Side-chain preferences of a minibinder against a helix-turn-helix domain-containing protein

A loop phenylalanine, set between an aspartate and a proline, is the most distinctive residue of the site considered here on the target, a helix-turn-helix domain-containing protein. Nearby lies a helix rich in alanine. All structures and effects described below come from computation, and none has been measured experimentally.

The target sequence is: MHSSTQNVGPAFYTVTEAARILRLAPSTLYRAIREGDFPAVRVRTRYVVPAVALDALLAAVAETGGLVDPARIAAERRTAREAERLTGGASW

The starting 64-residue minibinder is: SYLTALIFALAGMLSAMARGAPPADAMRRLRRKFLRIKHDARGDPEMVDRLQRIYDRFVEIVTQ

The two are predicted to dock like this:
């Protein structure tokens, strides 16, 4: 029963929603998008993330069970920001 | 974290393909980054296993 478009997820996520889901600071994600390092579509003055792209990332991550609940998001954002400086912007 | 680094490597591949990069070139670059991330995590076998499983699943998804 999955051939129908009635099985609704959003076609796009906002940058804020995508960042929350991936446990990244929104500013980190915006920078990656502006630099061409993350898939996004510009709509007027804003970016949105195609759901197919985010869903592929989530499906890959879900097999390891690495997501944390919202209660820990702030602490992990701080840690991820520092790790991002050290690893995520290196050499692509 | 190593997981964060992998997430950005995967996203970079998707972004490159959206810009018209040949899939083989994008995959080669992703594999190179993945191998560097695994090397950096080599002292943590559980993390290496987790990174490998994420990478393998992503490759399955994007090559269907």
């Amino acid at each position: 029963m999955h051939s129908s478009t009635q099985n609704v997820g959003p076609a796009f996520y906002t940058v804020t929603e995508a960042a929350r889901i991936l446990r990244l600071a929104p500013s980190t994600l915006y920078r990656a998008i502006r630099e061409g390092d993350f898939p996004a579509v510009r709509v007027r003055t804003r970016y949105v993330v195609p759901a197919v792209a985010l869903d592929a990332l989530l499906a890959a991550v879900a097999e390891t069970g690495g997501l944390v609940d919202p209660a820990r998001i702030a602490a992990e954002r701080r840690t991820a920001r520092e790790a991002e400086r050290l690893t995520g912007g290196a050499s692509w | 974290s190593y997981l964060t680094a992998l997430i950005f490597a995967l996203a970079g591949m998707l972004s490159a393909m959206a810009r018209g990069a040949p899939p083989a070139d994008a995959m080669r670059r992703l594999r190179r980054k993945f191998l560097r991330i695994k090397h950096d995590a080599r002292g943590d076998p559980e993390m290496v296993d987790r990174l490998q499983r994420i990478y393998d699943r992503f490759v399955e998804i994007v090559t269907q």

The binder's first helix covers that phenylalanine, target F38, and reaches target L57, while its third helix lies along target A59 to T64. Each mutant is made from and compared with the current lead, initially the starting design.

On assessment, F8V is predicted to underperform the current lead. Binder F8, in the first helix, rests against target L24, T28, A32 and F38, whereas the valine mutant cannot be placed reliably. Valine is probably too short to span this patch.

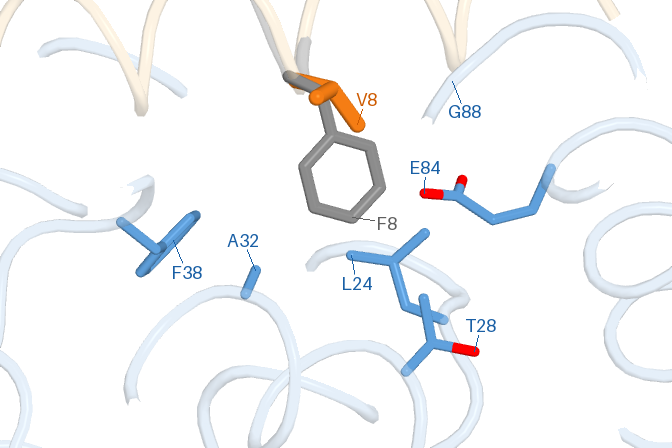
F8V laid onto the earlier pose near target L24, T28, A32 and F38, with the old side chain gray, the new one orange and target residues blue. Only one of the repeated predictions is pictured each time, with dashes for its possible hydrogen bonds; the description keeps to bonds found in a majority of the models.

The paired R53H and I61M substitutions seem to hurt predicted binding. In the binder's third helix, R53 only grazes target E63 and T64, and I61 sits against target A59. The mutant has no dependable pose, and these modest contacts do not reveal which change is responsible.

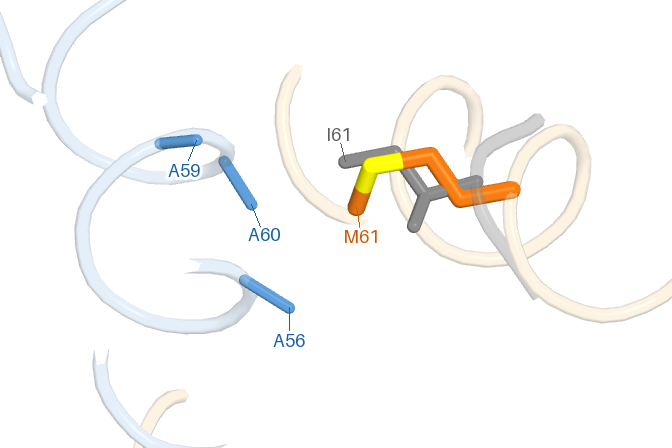
I61M beside target A56, A59 and A60.

At first look, A18M seems to help predicted binding greatly. Binder A18, in the first helix, makes no lasting contact, but methionine reaches target P39 and P50. Its long, flexible side chain plausibly covers nonpolar proline surface that alanine leaves exposed. This mutant becomes the current lead.

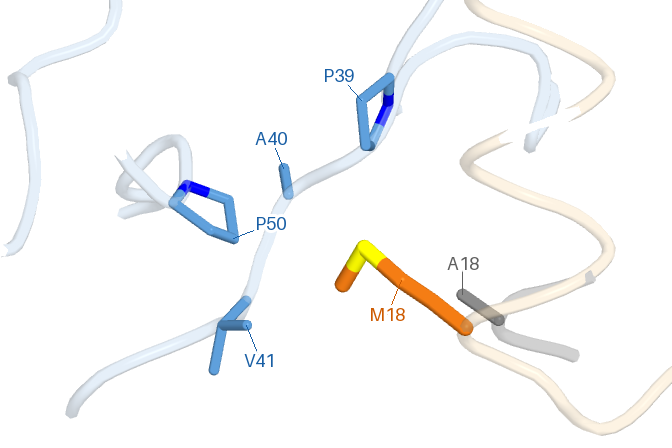
A18M with target P39, A40, V41 and P50.

For the F8H and L14K mutant, the interface is predicted to bind far worse. Binder F8 covers the patch around target F38, and L14, on the same helix, meets target P39, A53 and L57. No reliable arrangement emerges after the change. Burying a polar ring and a charge in these mostly nonpolar surroundings is probably costly, although their effects cannot be separated.

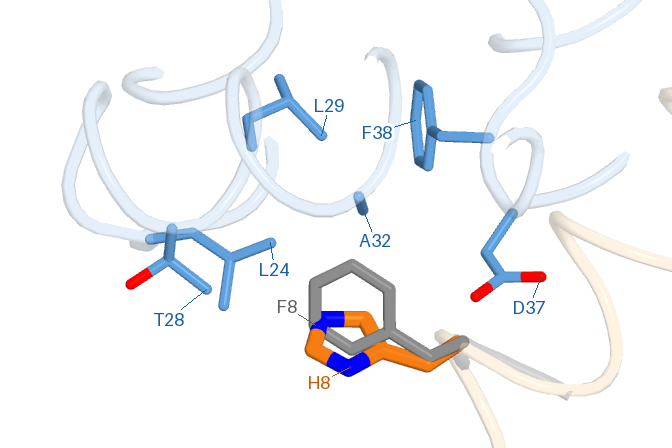
F8H laid onto the earlier pose among target L24, T28, A32 and F38.

With A11R present, the binder's hold on the target is expected to loosen sharply. The methyl group of binder A11 fits against target F38 and L57, in the middle of the first helix's contact face. The arginine mutant finds no convincing placement, suggesting that this space cannot accept a long, charged side chain.

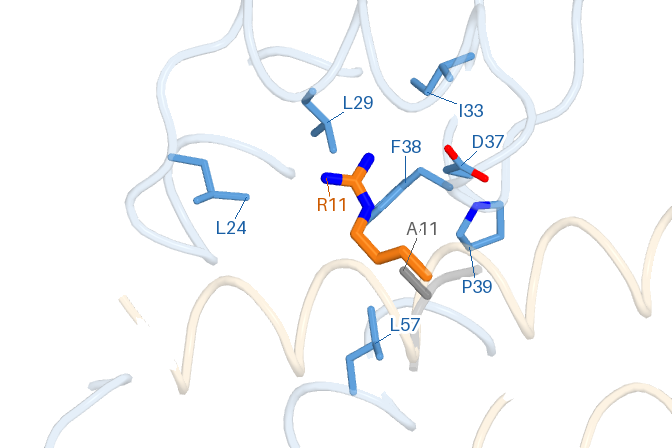
A11R laid onto the earlier pose near target D37, F38, P39 and L57.

Assessed together, S15V and I54L are predicted to fall far below the current lead. Binder S15 hydrogen-bonds to the backbone of target G36 and lies against D37, F38 and P39, while binder I54 meets target A60, V61 and T64. The mutant's pose is uncertain. Valine may crowd the loop, and leucine's different branching may fit the target helix poorly.

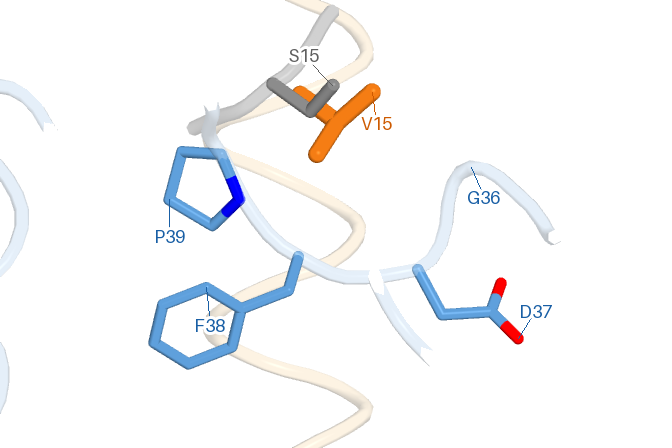
S15V against target G36, D37, F38 and P39.

The combination of I7Y and A11W seems to hurt modelled binding severely. In the current lead, binder I7 touches target V61 and L67, and binder A11 adjoins target F38 and L57. With both enlarged to aromatics, no trustworthy complex is obtained. Crowding by tryptophan would agree with the A11R result, though tyrosine may contribute.

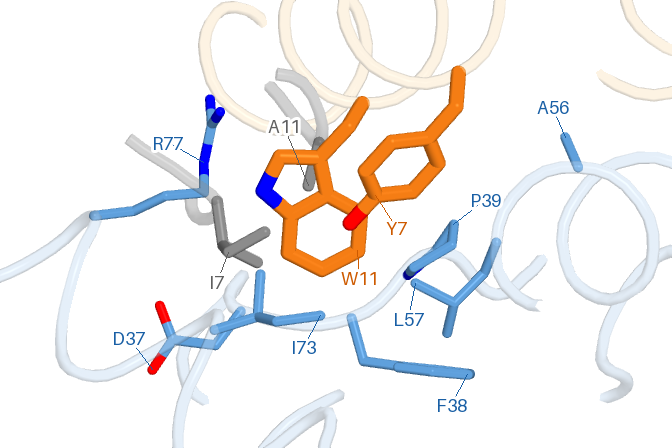
I7Y and A11W with target F38, P39, A56, L57, I73 and R77.

A brief look at R53L with I61L suggests weaker predicted binding. Binder L53 settles against target T64, which the arginine only brushes, and binder L61 retains the contact that isoleucine makes with target A59. The contacts therefore do not explain the decline.

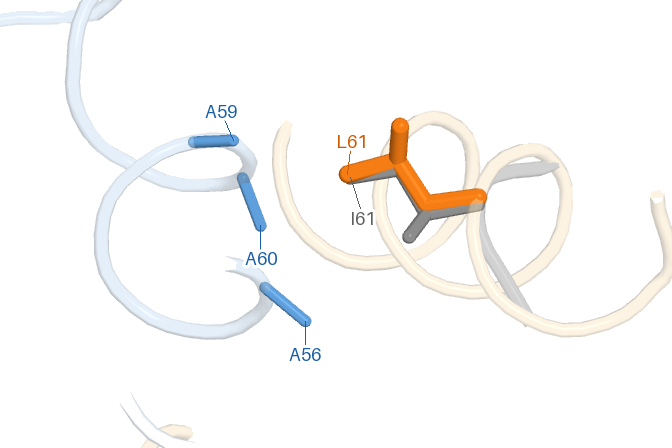
I61L near target A56, A59 and A60, with the old binder laid onto the new pose.

For the L10P mutant, the computed interface binds far worse. Binder L10 leans on target L57, and the proline version cannot be positioned with confidence. Proline lacks the backbone amide hydrogen that a helix needs, so it probably distorts the first helix as well as removing a nonpolar contact.

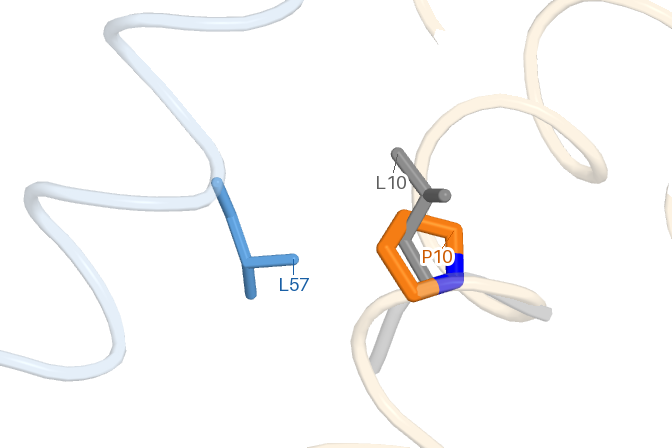
L10P beside target L57.

Provided F8L and S15A are both present, the binder's hold is predicted to tighten considerably. Binder L8 keeps only target T28 from the patch that phenylalanine covers. Binder A15 gives up the hydrogen bond to target G36 but stays against D37, F38 and P39. Elsewhere, binder T4 gains contact with target L24, and binder R29 forms a salt bridge with target D37. The smaller side chains may let the binder seat more favorably, though neither can be credited alone. Both join A18M in the current lead.

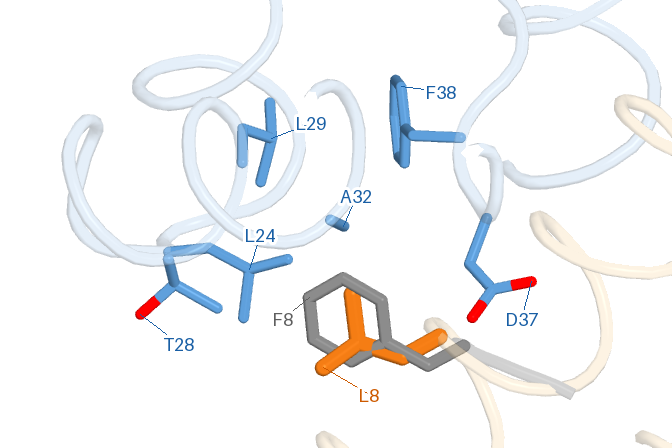
F8L among target L24, T28, A32, D37 and F38.

When A11V and I54V are assessed, the binder is predicted to underperform the current lead by a wide margin. Binder A11 contacts target F38 and L57, and binder I54 contacts target A60 and V61, but the mutant has no well-defined pose. Valine may be too bulky at the first position, too short at the second, or both.

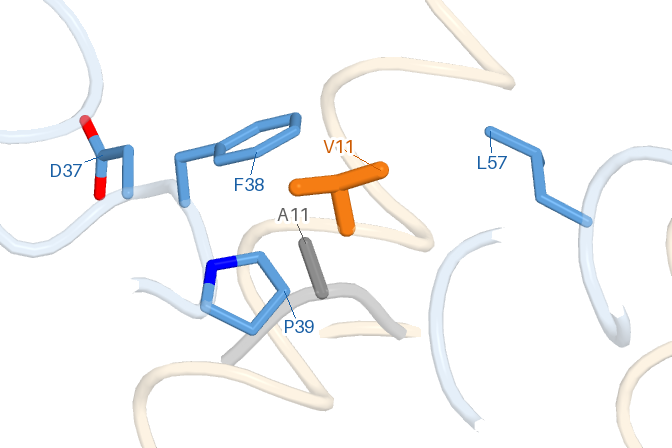
A11V with target D37, F38, P39 and L57.

The R57F and I61F substitutions seem to do great harm to predicted binding. Binder F57 keeps the arginine's contact with target A60 and adds A59 and P70, while binder position 61 moves from target A59 and A60 to A56 and P70. Binder I7, however, loses target L67. The rings may shift the binder unfavorably, but the local contacts do not account for so large a loss.

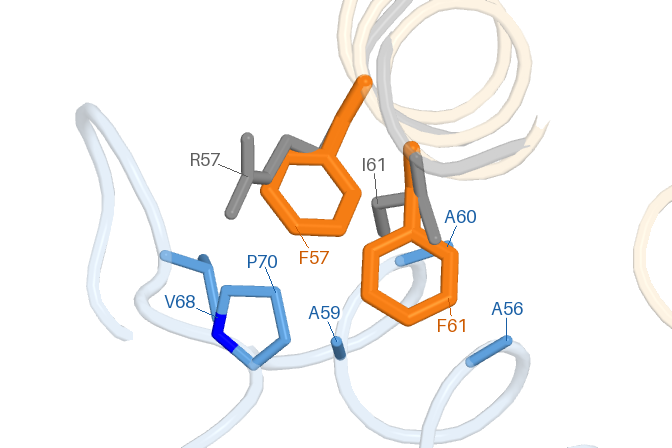
R57F and I61F near target A56, A59, A60 and P70, with the old binder laid onto the new pose.

On first inspection, I54Q seems to hurt computed binding. Binder I54 lies against target A60 and V61. Glutamine hydrogen-bonds to the backbone of target V61 and touches V61 and T64, but leaves A60, and binder I7 again loses target L67. The new bond apparently does not repay placing a polar amide on a nonpolar surface.

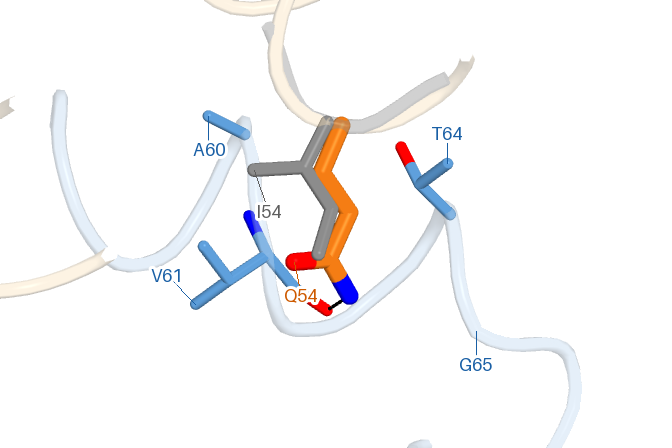
I54Q with target A60, V61, T64 and G65.

For the I7M mutant, the interface is expected to bind much worse. Binder I7 meets target L22 and L67, whereas methionine keeps L22 and exchanges L67 for V61. The more rigid, branched isoleucine may fill this space better, although the exchange alone hardly explains the size of the effect.

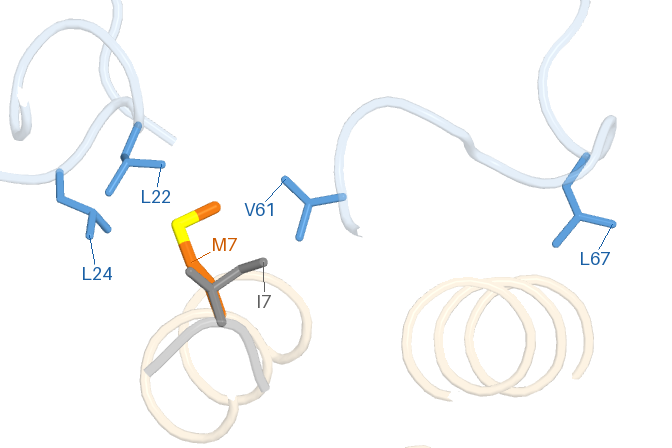
I7M among target L22, L24, V61 and L67.

With K33R and I61R in place, the binder's hold is predicted to tighten. Binder K33, in the second helix, has no persistent partner, but R33 forms a salt bridge with target D37. Binder R61 lies against target A56 and A59, where isoleucine meets A59 and A60. The added charge pairing is a plausible source of the gain, and the aliphatic stem of R61 may suit the alanines, but neither effect is isolated. Both substitutions pass into the current lead.

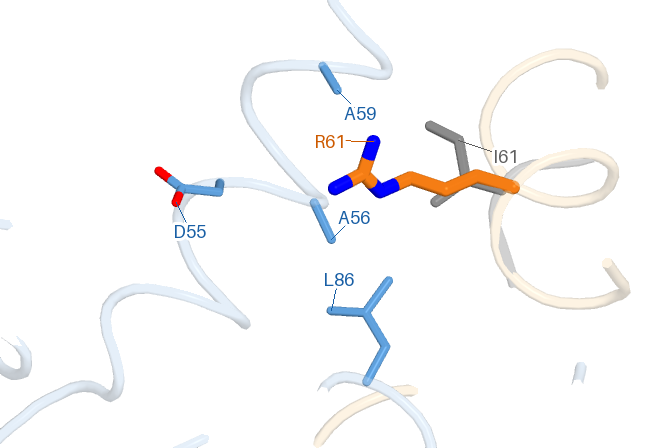
I61R near target D55, A56 and A59, with the old binder laid onto the new pose.

Assessed as a pair, L8V and M17Q are predicted to underperform the current lead. Binder L8 rests on target T28, while valine only skims T28 and D37. Binder position 17 has no sustained target contact as either residue. Insufficient reach would agree with F8V, although glutamine could also affect the binder's own fold.

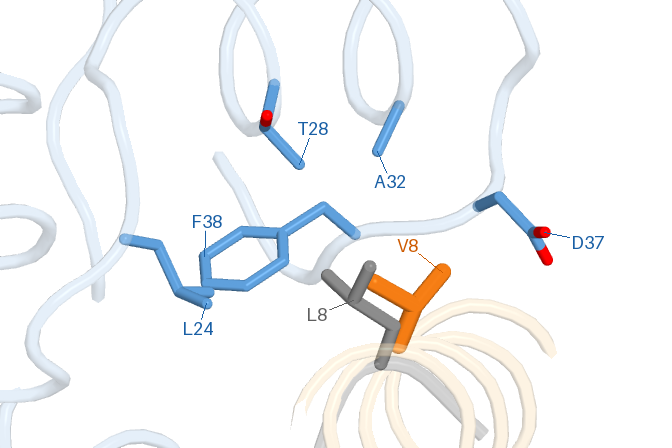
L8V with target L24, T28, A32, D37 and F38.

The best design of the series carries F8L, S15A, A18M, K33R and I61R. Its interface is modelled with confidence, and it is predicted to bind far better than the starting design.

Its sequence is: SYLTALILALAGMLAAMMRGAPPADAMRRLRRRFLRIKHDARGDPEMVDRLQRIYDRFVERVTQ

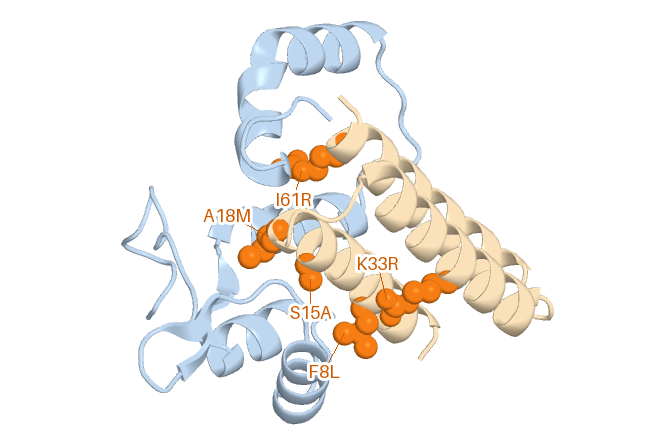
The final complex, with the target pale blue, the binder pale orange and the side chains that differ from the start as orange spheres.

Taken together, the predictions favor a first helix that presents a closely fitted nonpolar face to target F38, P39 and L57. On the binder, this means alanine at positions 11 and 15, surrounded by I7, L8, L10 and L14, with M18 extending to target P39 and providing the only gain traced to a single substitution. Polar contacts surround this face: binder R29 and R33 pair with target D37, binder G12 hydrogen-bonds to its backbone, and binder R19 to that of target G36. In the third helix of the favored design, I54 and F58 cover target A60, binder R57 hydrogen-bonds to the neighboring target backbone, and binder R61 lies along target A56 and A59.

The predictions disfavor bulk at binder position 11, valine at 8, methionine at 7, proline at 10 and glutamine at 54. On the less direct evidence of paired substitutions, they also disfavor polar residues at 8 and 14, valine at 15, and aromatic rings at 57 and 61. Against this target, the fit of a side chain appears to matter more than how many residues it touches.